# Nanobody design against a HIT domain-containing protein

The starting design was a 114-residue nanobody (VHH) that sat against the strands and loops of a HIT domain-containing protein, mainly through CDR2. All structures and binding outcomes described here were computed, not measured.

Target sequence: MCLSERSDSDAFGIRIYSSKNVDAVLQRADIQRGYTLVIWRGRHVNEPFELTDAEYSEYWRDVLKVAKTLAGYYRPLKMNYETLGNSLPHLHTHLVPRYVEDPAPGRPFPLLPQSGSEPKISDDQLQADANALQQAFRELQ

Starting binder sequence: QVQLVESGGGLVQVGGSLRLSCVVSGSISGLFLIGWYRQAPGKRREMVADIFLLDLTHYAGSVKGRFTISRDNAKKTSYLQMNNVKPEDTGVYYCRLVSSGDYWGQGTQVTVSS

Structure prediction before any mutation:
């Protein structure tokens, strides 16, 4: 296994959950509070339909476990599940909590970086969220 | 503008080792993935390894356990360590960076000889 499993944080995110099938990384990109990537671990896979039936079941079970934990912590109106891959050619799912304050709450979340905007969440709050989520996942095991 | 320059290719004996480097220049905003691909004569370019946020890595089955991808963010450089090389590892190795754009280096030749 690669050494990246021992590194829980970098300039892009903080790992909050890891299984044999996925890594879940809370994003530092100040796009939306709680924005998390769930990234398929293992052999290279671009499209979800390249997964075997067993792999498919394991992947989505993990995605939903992460989404449920995020929903319990952030208490959003709704979770969005965006499996795209136009830019990053390895299977991953964007988990985006949606709040009543969102500019267009009835529309898909655009996943666009904010230019010149003030941060929506401080580094301290992001780290506190990551710590709480990591603990929530440990209690589920 | 993003530019990638590979180096470190050459001749290597079966069972030997070689390290490829990819230096990234220019500005990259946002999340990105950097990887190595290879192409043998008459074959399609295939993924070898990539590295993503948190140094999360993925490998082609044919190289897993023998090759290691890494990066040095301070030097803006990615490395592919090739150990226990085999004749089928012969080809042109390309560095790729994927973000909002898709960027490729010019390639470096690796030739495995017995």
């Amino acid at each position: 296994m690669c050494l990246s499993e021992r590194s829980d944080s970098d300039a892009f995110g903080i790992r909050i959950y890891s299984s044999k099938n996925v890594d879940a990384v809370l994003q530092r990109a100040d796009i939306q509070r709680g924005y998390t990537l769930v990234i398929w671990r293992g052999r290279h896979v671009n499209e979800p339909f390249e997964l075997t039936d067993a792999e498919y079941s394991e992947y989505w079970r993990d995605v939903l476990k992460v989404a449920k934990t995020l929903a319990g912590y952030y208490r959003p109106l709704k979770m969005n599940y965006e499996t795209l891959g136009n830019s990053l050619p390895h299977l991953h799912t964007h988990l985006v909590p949606r709040y009543v304050e969102d500019p267009a709450p009835g529309r898909p979340f655009p996943l666009l970086p904010q230019s010149g905007s003030e941060p929506k969440i401080s580094d301290d709050q992001l780290q506190a969220d990551a710590n709480a989520l990591q603990q929530a996942f440990r209690e589920l095991q | 503008q993003v530019q990638l320059v590979e180096s470190g290719g050459g001749l290597v004996q079966v069972g030997g080792s070689l390290r490829l480097s990819c230096v990234v220049s220019g500005s990259i905003s946002g999340l990105f993935l950097i990887g190595w691909y290879r192409q043998a004569p008459g074959k399609r370019r295939e993924m070898v390894a990539d590295i993503f946020l948190l140094d999360l890595t993925h490998y082609a089955g044919s190289v897993k356990g023998r090759f290691t991808i890494s990066r040095d963010n301070a030097k803006k450089t990615s490395y592919l360590q090739m150990n226990n090389v085999k004749p089928e590892d012969t080809g042109v190795y390309y560095c790729r960076l994927v973000s909002s754009g898709d960027y490729w280096g010019q390639g470096t030749q690796v030739t495995v000889s017995s």

Numbering is sequential along each chain and follows no antibody scheme. In the binder's CDR2, Phe52 lay against target Leu37, Ile39 and Leu88, and Leu53 against target Phe12, Val25 and Ile39. Binder Leu54 rested on the target's Asp8 to Asp10 loop, Leu56 met target Asp23, and His58 hydrogen bonded to target His90 and the Trp40 backbone.

Around this core, binder Leu31 and Phe32 in CDR1 covered target Phe12. Framework Met47 met target His44, and Val98 in CDR3 sat on the target's Ser87 to Pro89 loop.

## Trial 1: L54D and D55N

In the L54D and D55N variant, the predicted bond with the target was weaker than in the starting design, which remained the incumbent. Binder Leu54 had lain against target Asp8, Ser9, Asp10, Arg15 and Val25, with a backbone hydrogen bond to Asp10, while binder Asp55 had no stable contact.

The variant could not be placed reliably, so its contacts were unknown. Putting a carboxylate beside an acidic loop plausibly hurt, although neither replacement was tested alone.

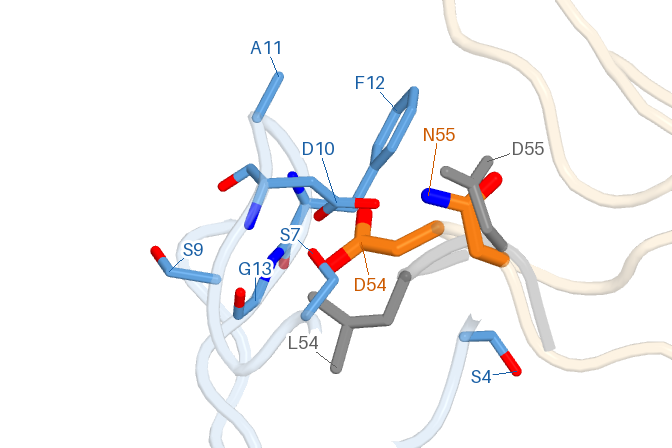
L54D and D55N laid onto the earlier pose, with old side chains in gray, new ones in orange and target residues, including Ser9, Asp10 and Phe12, in blue. Here and below, any dashes link polar atoms that lie close in one sampled model; the discussion ignores those that don't recur across predictions.

## Trial 2: G30V and S99D

Introducing G30V and S99D into the binder lowered its predicted affinity, and both were dropped. Gly30 in CDR1 had grazed target Phe12, and Ser99 in CDR3 had grazed target Ser87. No dependable pose emerged for the variant. Valine may have restricted the loop, or aspartate may have been costly to bury, but such faint earlier contacts could not settle the cause.

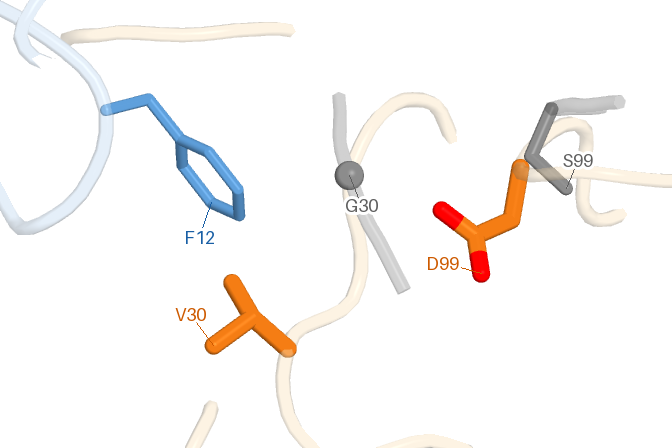
G30V and S99D laid onto the earlier pose, with target Phe12.

## Trial 3: S29K and S99G

Predicted binding strength for the S29K and S99G variant was higher than for the incumbent, which it replaced. Binder position 29 in CDR1 had no consistent contact as serine or lysine, and Gly99 brushed target Ser87 just as serine had. The contacts did not explain the gain, though glycine may have let CDR3 relax.

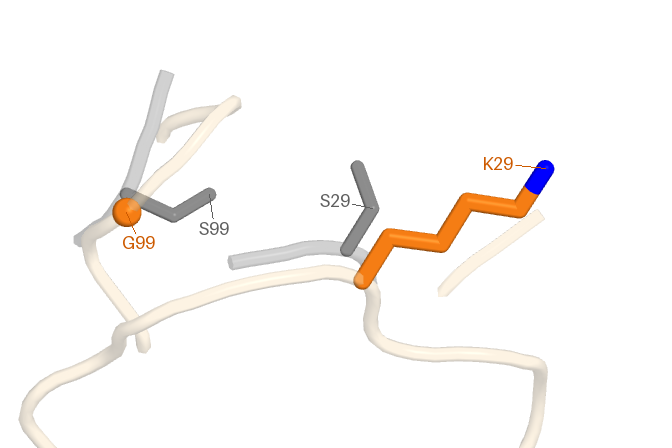
S99G and S29K, with no target residue near enough to be drawn.

## Trial 4: V98A

When the binder carried V98A, its computed affinity rose sharply, and the replacement was kept. In the incumbent, Val98 of CDR3 had only skimmed target Ser87, Leu88 and Pro89. Alanine settled against Pro89, and the backbone of binder Gly99 gained a hydrogen bond to target Ser87, although binder Leu53 lost its contact with target Ile39. Removing the branched side chain probably let CDR3 approach the target loop more closely.

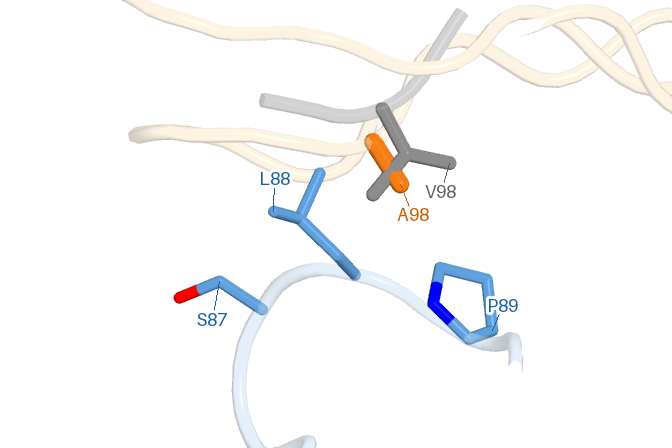
V98A with target Ser87, Leu88 and Pro89.

## Trial 5: D50G, Y59N and G99R

In silico, D50G, Y59N and G99R together lowered affinity, so the incumbent stayed. In CDR2, Asp50 had lightly touched target His44, Pro89 and His90, whereas glycine only grazed Leu88. Binder Asn59 lacked the backbone hydrogen bond that Tyr59 had made with target His44. Binder Arg99 gave up the bond to target Ser87 and merely brushed Phe12.

The pose shifted, bringing binder Phe52 onto target His90 but taking binder Leu31 off target Phe12 and Leu88. The lost backbone bonds were a plausible cause, though no single replacement could be blamed.

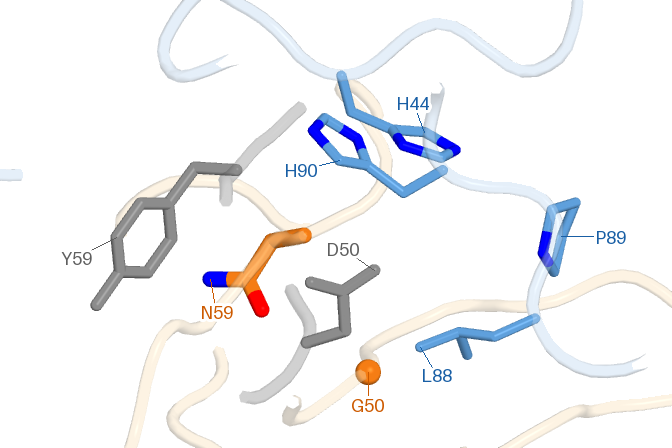
Y59N and D50G with target His44, Leu88, Pro89 and His90.

## Trial 6: F32A, L33G and L53A

In the F32A, L33G and L53A variant, the modelled bond with the target was stronger than in the incumbent, and all three were carried forward. Binder Phe32 had pressed on target Phe12, while alanine lightly touched Phe12, Gln27, Leu37 and Leu88. Binder Leu33 had rested on target Pro89, while glycine skimmed Phe12 and Leu88. Binder Ala53 kept leucine's contacts with target Phe12 and Val25.

The binder moved, its Ile28 reaching target Phe12 and its Lys29 meeting target Arg28 and forming a salt bridge with Asp123. Losses included the bond from binder His58 to target Trp40. Together, the smaller side chains may have allowed a better overall seating.

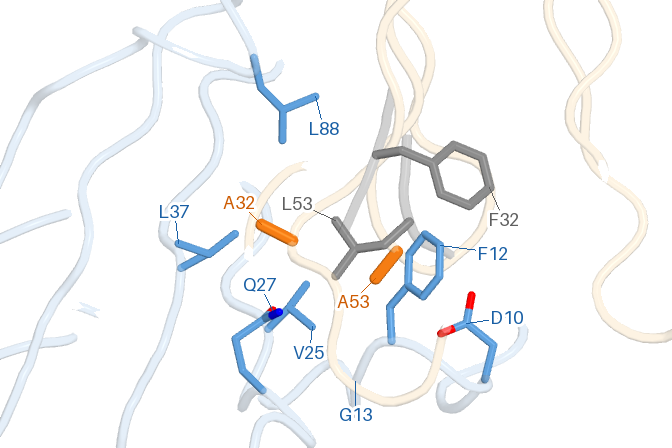
L53A and F32A with target residues including Phe12, Val25, Gln27 and Leu88.

## Trial 7: L31I and F52Y

Introducing L31I and F52Y greatly lowered predicted affinity, and neither was kept. Binder Ile31 stayed on target Phe12 but lost leucine's backbone hydrogen bond to Gln27. Binder Phe52 had nestled among target Leu37, Ile39, Leu88, His90 and His92. Tyrosine lost Leu37 while hydrogen bonding to His92 and the His90 backbone.

CDR1 also lost the Lys29 salt bridge and a backbone bond from Gly30 to target Ala11. Burying a hydroxyl in a largely hydrophobic pocket may have cost more than its bonds returned, or the disturbance to CDR1 may have been responsible.

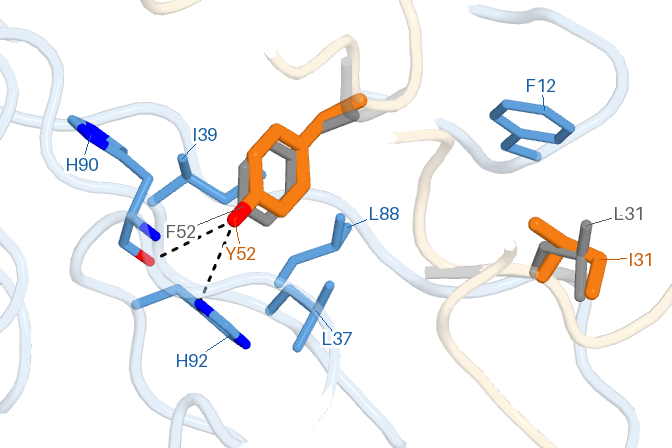
F52Y and L31I with target Phe12, Leu37, Ile39, Leu88, His90 and His92.

## Trial 8: I34L, L54I and Y59D

Computed binding strength for the I34L, L54I and Y59D variant was far lower than for the incumbent, which stayed. Binder position 34 went from resting on target Phe12 to grazing Leu88. Binder Ile54 kept leucine's contacts and added target Val25, while Asp59, like the tyrosine, hardly reached target His44.

Binder Asp55 now lay close to target Asp10, and the CDR1 links to target Ala11, Arg28 and Asp123 disappeared. Repulsion between the aspartates may have contributed, but the replacements' effects could not be separated.

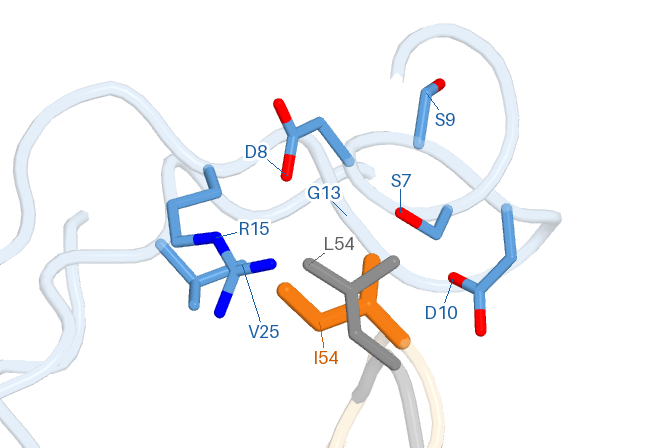
L54I with target residues including Asp8, Ser9, Asp10, Arg15 and Val25.

## Trial 9: I34V and Y103Q

With I34V and Y103Q in the binder, its predicted affinity rose, making this the new incumbent. Binder Val34 traded isoleucine's contact with target Phe12 for a light touch on Leu88. Position 103 in CDR3 had no lasting contact before or after.

Elsewhere, binder Ala32 settled on target Phe12, binder Asp50 met target Pro89, and framework Tyr37 hydrogen bonded to the target's Asn86 backbone. These gains apparently outweighed losing the binder's Ile28 and Lys29 contacts, suggesting that the salt bridge to target Asp123 was dispensable. Neither replacement could be credited alone.

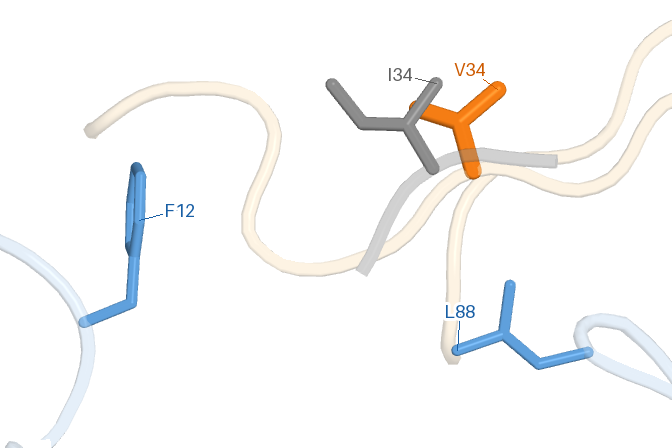
I34V with target Phe12 and Leu88.

## Trial 10: S27G

In silico, S27G left affinity about the same, and it was not adopted. Ser27 in CDR1 had no stable contact. Glycine brushed target Ser115 and Gly116, and binder Lys29 came to rest on that same target glycine. These peripheral contacts seemed to add little.

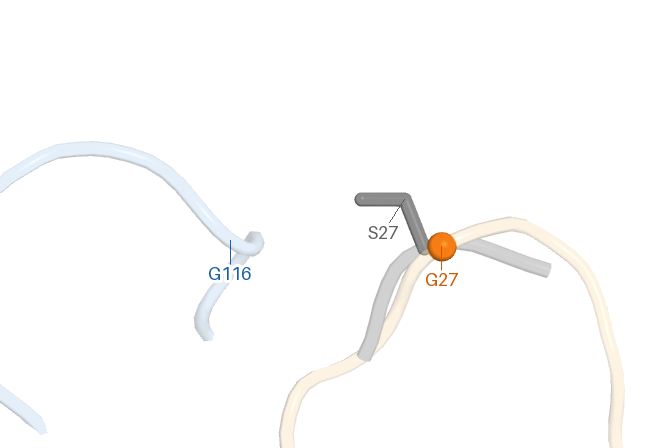
S27G with target Gly116.

## Trial 11: L97M and S100G

In the L97M and S100G variant, the predicted bond with the target was about as strong as in the incumbent, which was retained. Binder Met97 preserved leucine's hydrogen bond to target Ser87, which came from the backbone and so need not depend on the side chain. Binder Gly100 lost only serine's faint contacts with target Ser87 and Pro113.

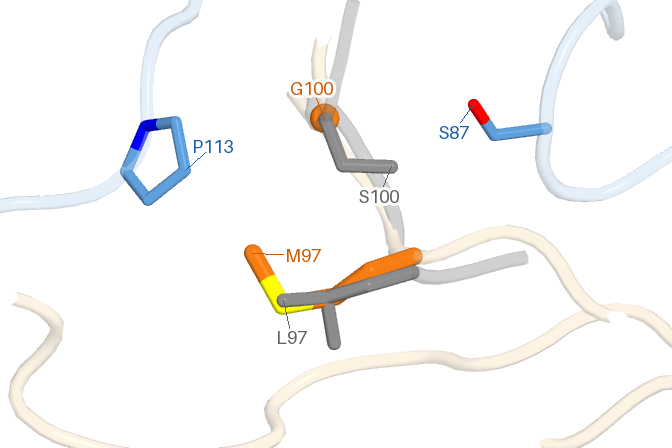
L97M and S100G with target Ser87 and Pro113.

## Trial 12: A98Y

Introducing A98Y lowered the binder's modelled affinity steeply, so alanine stayed. Binder Ala98 had sat against target Leu88. Tyrosine covered both Leu88 and Pro89, but the pose shifted. Binder Tyr37 lost its bonds to the target's Asn86 and Ser87 backbone, and Ala32 left target Phe12.

New hydrogen bonds from binder His58 and Gly99 evidently did not compensate. With the earlier valine result, this suggested that position 98 needed to be small for its neighbours to seat well.

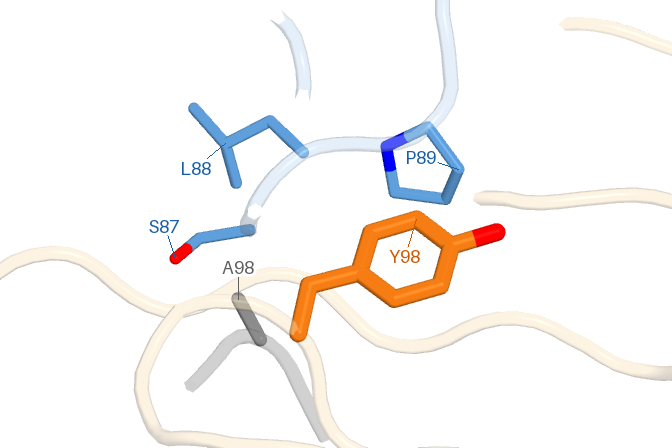
A98Y with target Ser87, Leu88 and Pro89, the old binder laid onto the new pose.

## Trial 13: L56V

Predicted binding strength for the L56V variant was lower than for the incumbent, and leucine was retained. Leu56 in CDR2 had lain against target Asp23, whereas valine only skimmed target Arg6, Arg15, Asp23 and Ile39. The shorter side chain probably lacked the reach for firm contact with this strand.

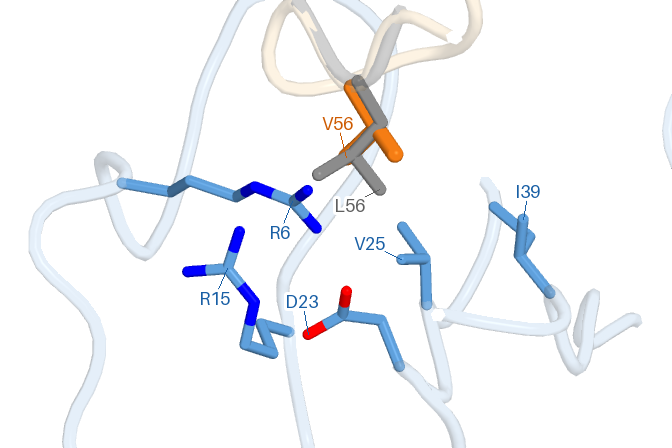
L56V with target Arg6, Arg15, Asp23, Val25 and Ile39.

## Trial 14: G33I and G35Y

When the binder carried G33I and G35Y, its computed affinity fell sharply, and both were discarded. Both CDR1 glycines had lightly touched target Leu88, with Gly35 also near target Ser87. Binder Ile33 now pressed on target Leu88, and Tyr35 covered target Ser87 to Pro89 and bonded to the Ser87 backbone.

Although binder His58 and Tyr59 regained hydrogen bonds, Tyr37 lost its bonds to the target loop and Asp50 came off target Pro89. The added bulk may have displaced contacts more useful than those it made.

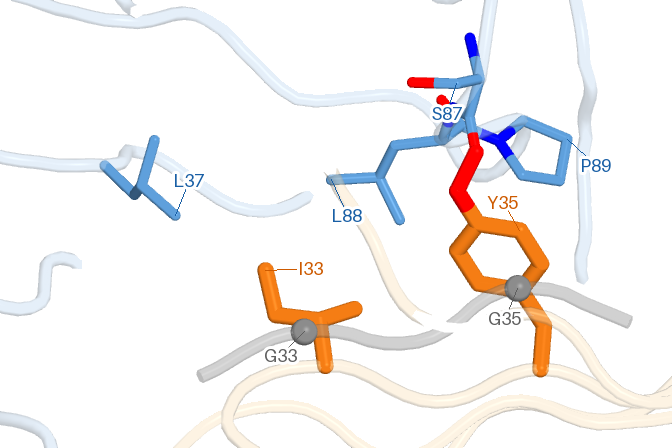
G35Y and G33I with target Leu37, Ser87, Leu88 and Pro89.

## Trial 15: D50F

In silico, D50F greatly lowered affinity, leaving the incumbent in place. Binder Asp50 had rested on target Pro89 and hydrogen bonded to the His90 backbone. Phenylalanine contacted target His44, Leu88, Pro89 and His90, but its ring could not make that bond.

Despite gains at binder His58 and Asp102, binder Tyr37 and Arg96 lost their bonds to target Asn86, and Phe52 lost target Leu37. A compact hydrogen bond acceptor seemed to suit this site better than a large ring.

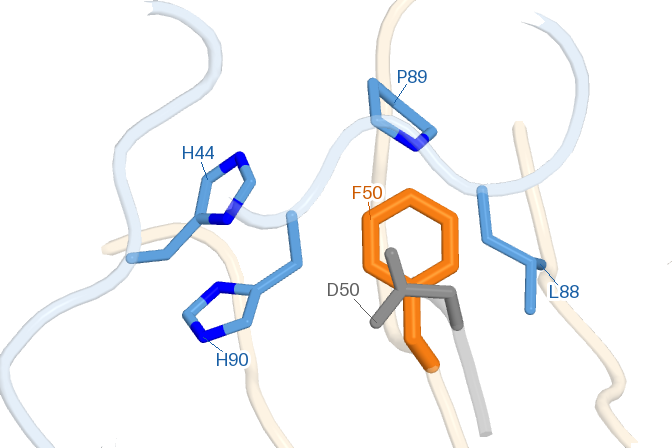
D50F with target His44, Leu88, Pro89 and His90.

## The final design

The best design came from trial 9 and carried S29K, F32A, L33G, I34V, L53A, V98A, S99G and Y103Q. It was predicted to bind far better than the start, with a confidently modelled interface.

Final binder sequence: QVQLVESGGGLVQVGGSLRLSCVVSGSIKGLAGVGWYRQAPGKRREMVADIFALDLTHYAGSVKGRFTISRDNAKKTSYLQMNNVKPEDTGVYYCRLAGSGDQWGQGTQVTVSS

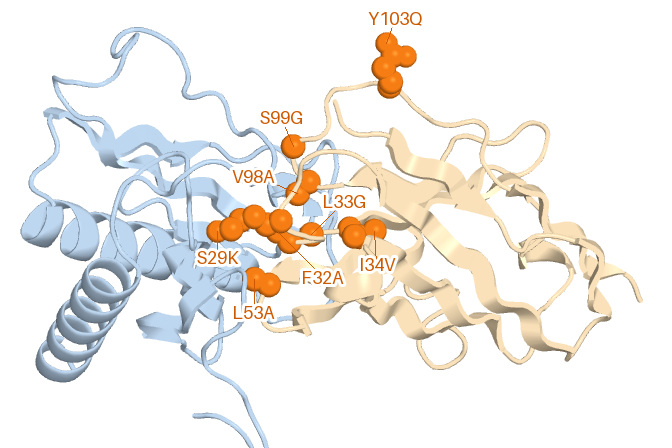
The whole final complex, with the target in pale blue, the binder in pale orange and side chains that differ from the start as orange spheres.

## What the predictions favored

The predictions favored a hydrophobic CDR2 core, with binder Phe52 in the pocket around target Leu37, Ile39 and Leu88, Leu54 along the target's Asp8 to Asp10 loop, and Leu56 reaching target Asp23. Polar contacts surrounded it. Binder Asp50 and His58 bonded to target His90, while binder Tyr37, Arg96 and the Leu97 backbone held the target loop at Asn86 and Ser87. Framework Arg71 formed a salt bridge with target Asp10.

Small side chains were favored nearby, most clearly alanine at binder position 98 against target Leu88. Grouped replacements also pointed to alanine at binder positions 32 and 53 beside target Phe12, and to glycine at 33 and 35.

The predictions argued against aromatic rings at binder positions 50 and 98 and against shortening Leu56. Less directly, they disfavored a hydroxyl on Phe52, bulk at 33 and 35, and negative charge close to target Asp10.